Biochemist: Which surface of our target, 40S ribosomal protein S12, does this nanobody cover?

Here is the target: MAEEGVAAGGVMDINTALQEVLKTALIHDGLARGIREAAEALDKCQAHLCVFASNCDEPMYVKLVEALCAEHQINLIKVDDNKKLGEWIGLCKIDREREPRKVVGCSCVVVKDYGKESQAKDVIEEYFKCKK

And the starting binder: QVQLVESGGGLVQAGGSLRLSCTASGYTSSIFGLAWYRQAPGKERELVAAIDVRGVTYYADSVKGRFTISRDNTKNTVSLQMDSLKPEDTAVYYCNAFSDEGYDDRRNKFWGQGTQVTVSS

Structural biologist: It covers two target helices, one carrying I35, R36, A39 and D43, the other M60, Y61, L64 and L68, and its CDR3 reaches the target loop from V104 to C106. Numbering runs sequentially along each chain, without an antibody scheme. All structures and outcomes here are computed from predicted interfaces, not measured.

Biochemist: What do the binder mutations F to N at position 32 and A to S at position 35 do?

Structural biologist: In CDR1, F32 rests against target I35, R36 and A39, and A35 against target M60. The calculation strongly disfavors this design relative to its parent, the best design so far. No reliable pose emerges, but both mutations plausibly put polar groups where the surface is greasy.

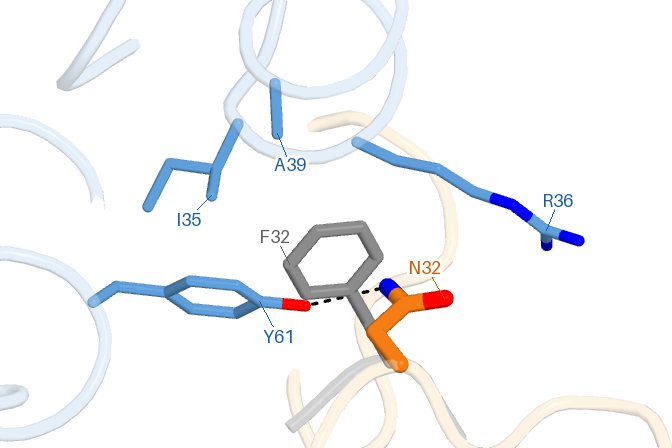
F to N at binder position 32 is shown near target I35, R36, A39 and Y61, with the old side chain gray, the new one orange and target residues blue. Here and below, any dashes link polar atoms that lie close in one sampled model; a bond that most other predictions lack is treated as absent in the text.

Biochemist: What about D to Y at position 52 with F to L at position 98?

Structural biologist: D52 in CDR2 touches target L64, while F98 in CDR3 touches target I35, M60, Y61 and L64. This design is favored and becomes the parent. Y52 spreads over target A39, L64 and L68 and hydrogen-bonds to D43, while L98 keeps target M60 and Y61. Tyrosine probably suits a nonpolar patch with an acidic rim, though either mutation could contribute.

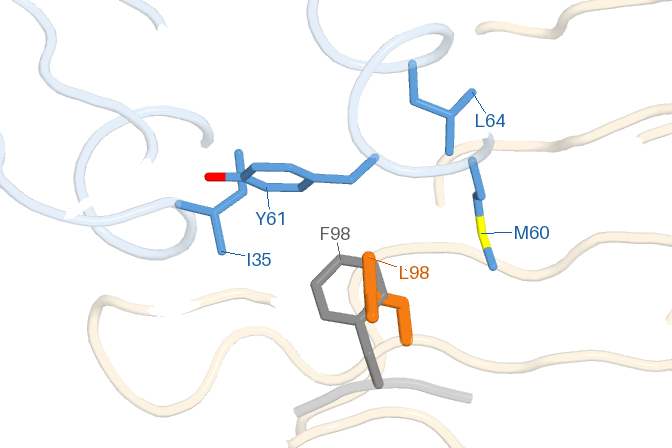
F to L at position 98 is shown with target I35, M60, Y61 and L64.

Biochemist: And Y to D at position 52, plus N to S at position 96?

Structural biologist: Y52 spans the two helices, and N96 in CDR3 lies against target M60. The pair is disfavored. Both replacements only graze the target, so lost packing is a likely cause.

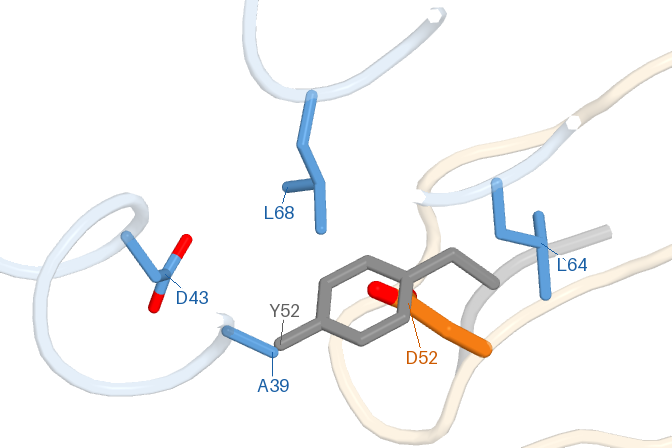
Y to D at position 52 is shown with target A39, D43, L64 and L68.

Biochemist: How do V to R at position 53 and D to Y at position 104 fare?

Structural biologist: V53 in CDR2 has no steady contact, and in this parent D104 in CDR3 only brushes target N82, G105 and S107. The calculation favors the design, and both mutations carry forward. R53 forms a salt bridge with target D43. Y104 takes over target R33, L91 and V104 from binder Y103, while binder D105 engages target N82 and G105. Charge pairing and a reseated loop may both help.

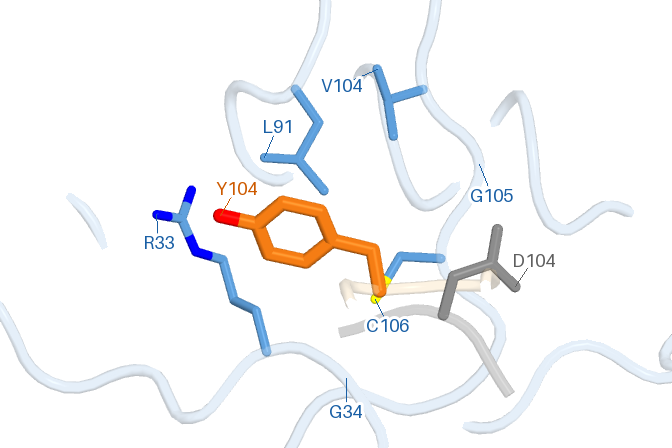
D to Y at position 104 is overlaid on the new pose near target R33, L91, V104 and C106.

Biochemist: What happens with A to R at position 97 and K to N at position 109?

Structural biologist: In CDR3, A97 grazes target M60 and K109 forms a salt bridge with target E58. The result is heavily disfavored, and the binder cannot be placed with confidence. Crowding by arginine or loss of the charge pair might be responsible.

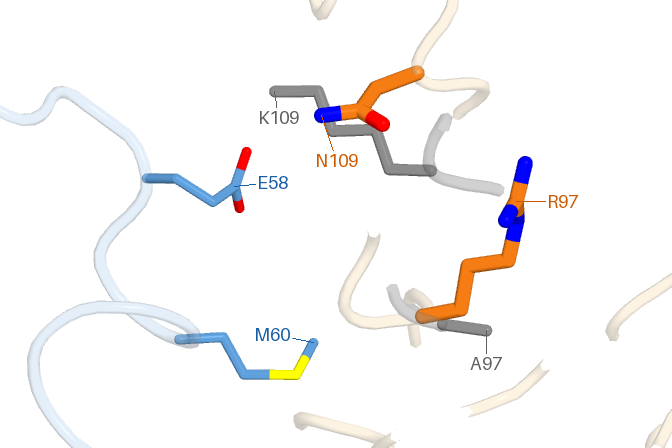
A to R at position 97 and K to N at position 109 are laid onto the parent's pose near target E58 and M60.

Biochemist: And T to L at position 57 with Y to L at position 58?

Structural biologist: In CDR2, T57 skims target A67 and Y58 leans on target K63. This is strongly disfavored. The leucines reach target L64 and K63, but the pose shifts, and binder F32 loses target A39 and L64. That disturbance may outweigh the new packing.

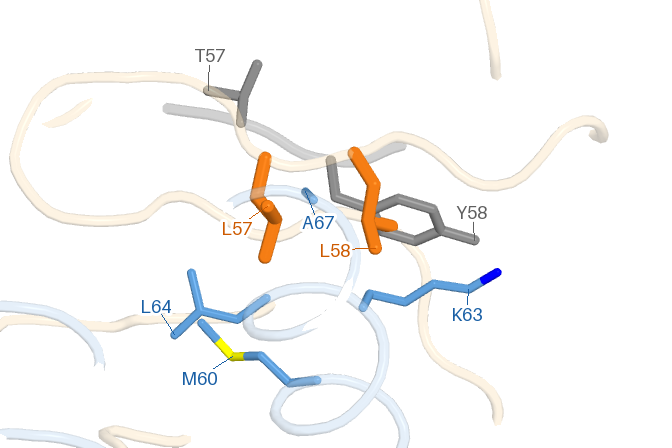
T to L at position 57 and Y to L at position 58 are overlaid on the new pose near target K63, L64 and A67.

Biochemist: What about L to Y at position 34 and R to L at position 107?

Structural biologist: L34 in CDR1 hardly meets target M60. R107 in CDR3 pairs with target D57 and lies against E58 and Y61. Favored by the calculation, this design becomes the parent. L107 contacts target I35, E58 and Y61, and binder D100 and E101 gain polar interactions with target R36. Leucine may fit these partly nonpolar surroundings better. Y34 remains marginal, so contacts don't reveal its contribution.

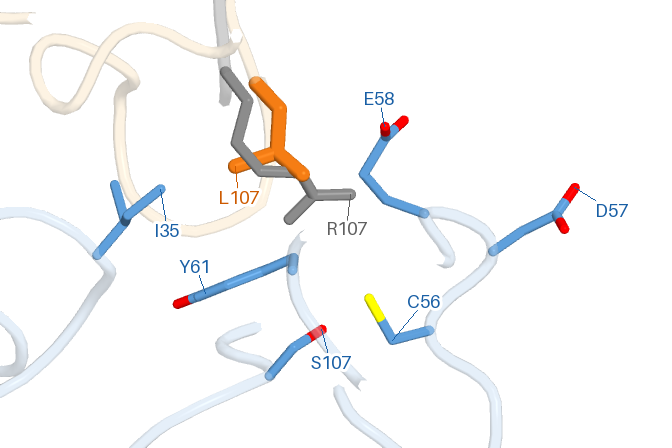
R to L at position 107 is shown with target I35, D57, E58 and Y61.

Biochemist: How about F to W at position 32 and G to S at position 102?

Structural biologist: F32 now sits among target I35, A39, Y61 and L64, and G102 in CDR3 brushes target I35. The calculation disfavors the pair. W32 trades target I35 and A39 for V65, S102 grazes target R36, and binder E101 loses its salt bridge. The larger ring may fit less well between the helices.

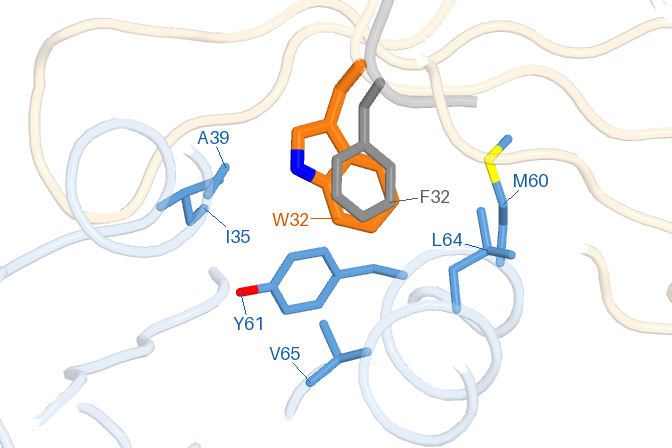
F to W at position 32 is shown with target I35, A39, Y61, L64 and V65.

Biochemist: What comes of Y to K at position 52 with D to L at position 105?

Structural biologist: Besides its packing, Y52 hydrogen-bonds to target D43 and the A39 backbone. D105 hydrogen-bonds to target N82, S107 and the backbone of C106 and S107. The design is disfavored by a wide margin. K52 pairs with target D43 but lacks the backbone bond, and L105 merely rests on target N82 and G105. The missing hydrogen bonds probably matter.

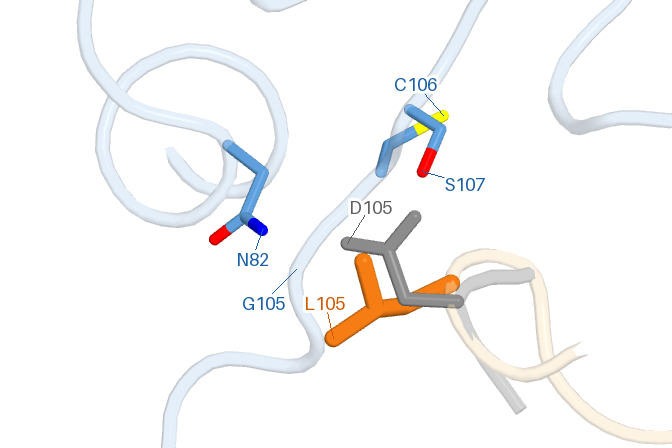
D to L at position 105 is shown with target N82, G105, C106 and S107.

Biochemist: And G to A at position 33 with Y to F at position 52?

Structural biologist: G33 in CDR1 skims target M60 and L64, while Y52 bonds to target A39 and D43. The calculation strongly disfavors this one. F52 covers target A39, L64 and L68 without those bonds, and A33 has no steady contact. The hydroxyl may be important, although the added methyl could also disturb CDR1, since binder F32 loses packing.

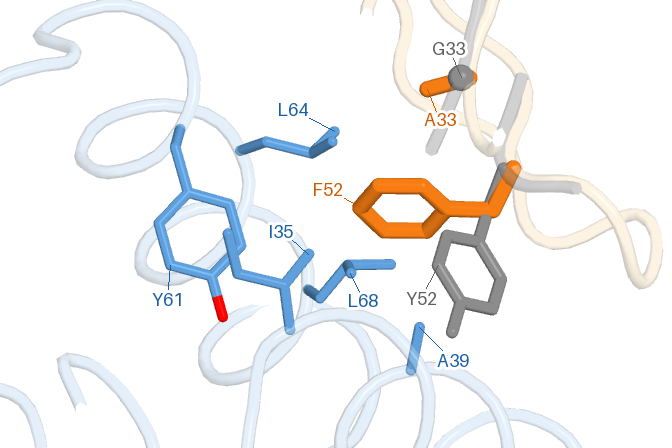
Y to F at position 52 and G to A at position 33 are overlaid on the new pose near target A39, L64 and L68.

Biochemist: What about A to L at position 97 and D to S at position 100?

Structural biologist: A97 scarcely reaches target M60, whereas D100 in CDR3 holds target R36 through a salt bridge and a backbone hydrogen bond. The pair is heavily disfavored. Both new residues make only glancing contact, and the pose shifts, perhaps from added bulk, lost charge or both.

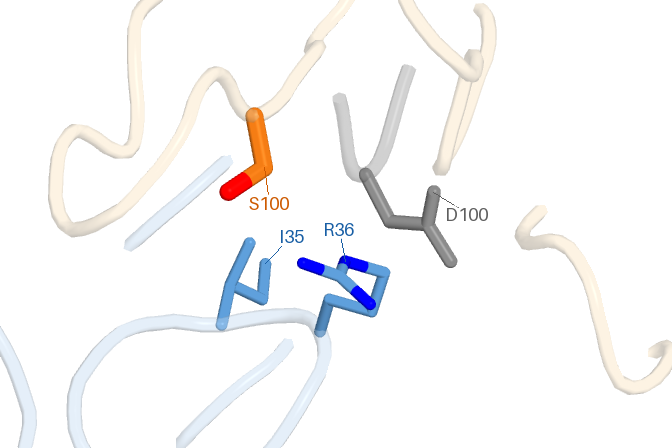
D to S at position 100 is shown with target I35 and R36.

Biochemist: How do D to Y at position 105 and K to R at position 109 compare with the parent?

Structural biologist: D105 bonds to target N82, C106 and S107, and K109 pairs with target E58. Their replacement is strongly disfavored. R109 preserves the salt bridge, but Y105 lies on target V104 and G105 without hydrogen bonds, making it the likelier cause.

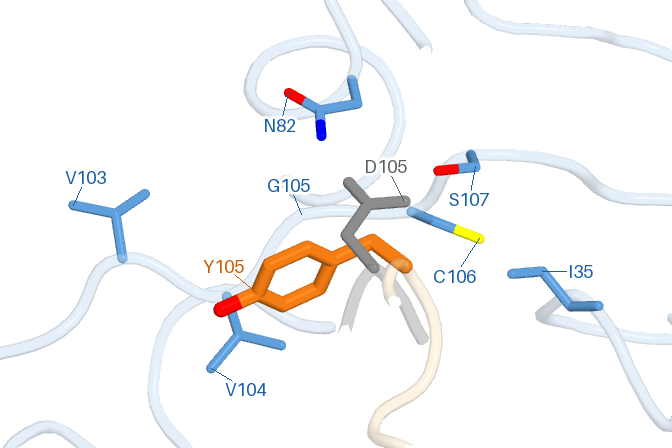
D to Y at position 105 is shown with target N82, V104, G105 and S107.

Biochemist: And V to T at position 56 with Y to R at position 104?

Structural biologist: V56 in CDR2 touches target A67, L68 and E71, and Y104 covers target R33, L91 and V104. This design is disfavored. T56 keeps its neighbors and adds a hydrogen bond to target E71, but R104 leaves its patch and only brushes target I35. Losing the aromatic packing probably outweighs the new bond.

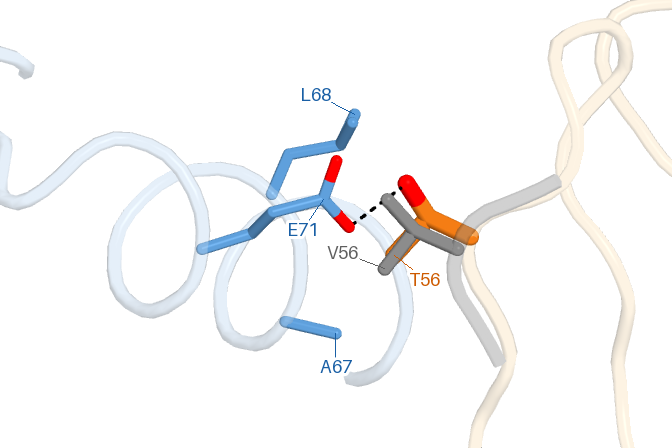
V to T at position 56 is shown with target A67, L68 and E71.

Biochemist: What if D to S at position 100 accompanies D to A at position 105?

Structural biologist: D100 holds target R36, and D105 holds target N82, C106 and S107. The calculation disfavors the combination. S100 and A105 make backbone-to-backbone bonds with target R36 and G105, respectively, which may partly offset the missing carboxylates. The milder outcome hints that leucine at position 97 adds to the earlier penalty.

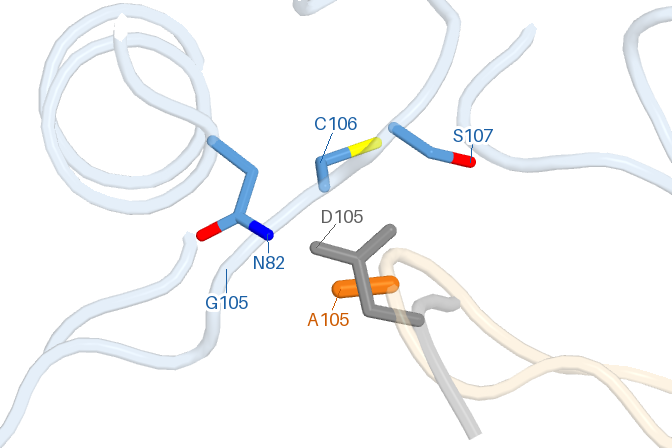
D to A at position 105 is shown with target N82, G105, C106 and S107.

Biochemist: What about G to W at position 102 and D to T at position 105?

Structural biologist: G102 grazes target I35, while D105 has its hydrogen bonds around target S107. The result is strongly disfavored. W102 finds no steady partner, T105 touches only target V104, and binder D100 and E101 lose interactions with target R36. CDR3 seems to loosen at both sites.

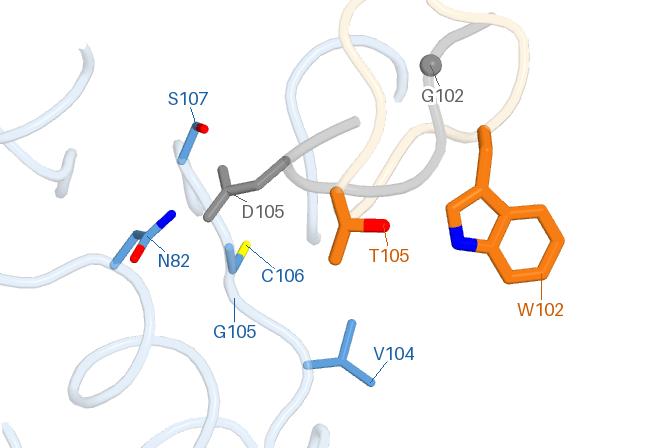
G to W at position 102 and D to T at position 105 are shown with target N82, V104 and S107.

Biochemist: And A to W at position 35 with A to R at position 50?

Structural biologist: A35 sits against target M60, and A50 in CDR2 against target L64. The calculation heavily disfavors this design and yields no trustworthy pose. There is probably too little room for such large side chains.

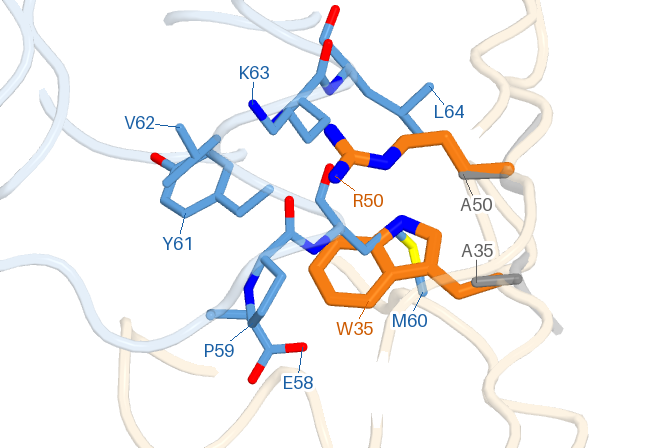
A to W at position 35 and A to R at position 50 are laid onto the parent's pose near target M60 and L64.

Biochemist: How does Y to R at position 52 fare with T to N at position 57?

Structural biologist: Y52 joins target A39 and D43 to L64 and L68, and T57 skims target A67. The pair is disfavored by a large margin. R52 keeps the leucine contacts and pairs with target D43, but binder R53 loses that salt bridge, suggesting competition for the same acid. N57 stays peripheral.

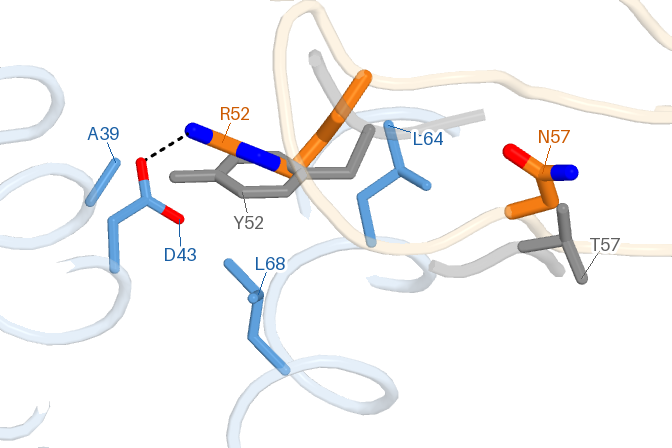
Y to R at position 52 and T to N at position 57 are shown with target A39, D43, L64 and L68.

Biochemist: What about Y to E at position 34 and Y to S at position 52?

Structural biologist: Y34 only brushes target M60, while Y52 engages both helices. This is strongly disfavored. S52 scarcely reaches target L64, presumably being too short to span the site. E34 hardly contacts the target, so its role is unclear.

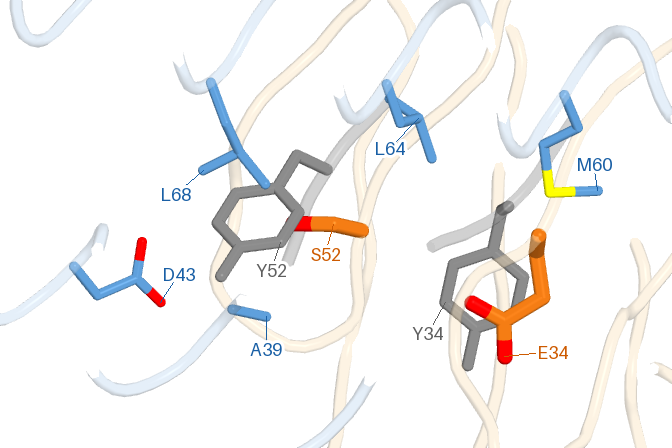
Y to E at position 34 and Y to S at position 52 are shown with target D43, M60 and L64.

Biochemist: Which design comes out best overall?

Structural biologist: The current parent, carrying Y34, Y52, R53, L98, Y104 and L107, is strongly favored over the start and has a confidently predicted interface.

Its sequence is: QVQLVESGGGLVQAGGSLRLSCTASGYTSSIFGYAWYRQAPGKERELVAAIYRRGVTYYADSVKGRFTISRDNTKNTVSLQMDSLKPEDTAVYYCNALSDEGYYDRLNKFWGQGTQVTVSS

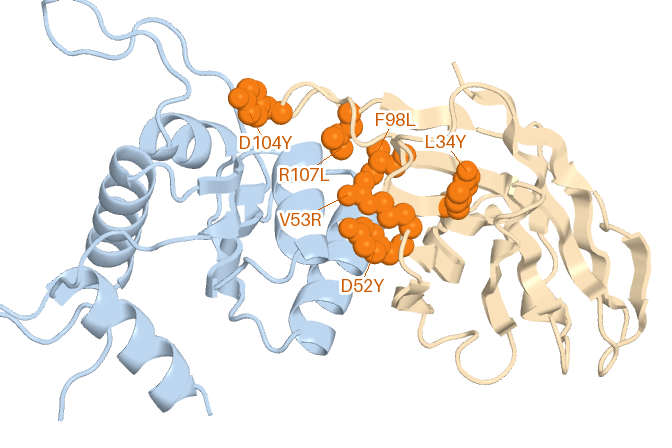
The final complex shows the target in pale blue, the binder in pale orange and side chains that differ from the start as orange spheres.

Biochemist: So what does this target want from a binder?

Structural biologist: The mutations come in pairs, so individual roles are inferred. Over the helices, the predictions favor nonpolar packing from binder F32, L98 and L107, with small residues at positions 35, 50 and 97. At position 52 they favor tyrosine, whose ring can cover target L64 and L68 while its hydroxyl reaches A39 and D43.

Around that core they favor complementary charges: binder R53 and R54 at target D43, binder D100 and E101 at target R36, and binder K109 at target E58. In CDR3 they also favor an aromatic residue at position 104 against target R33, L91 and V104, followed by an aspartate that hydrogen-bonds to target N82, C106 and S107. They disfavor designs that enlarge the small positions, make position 32 polar or bulkier, or give up binder Y52 or D105.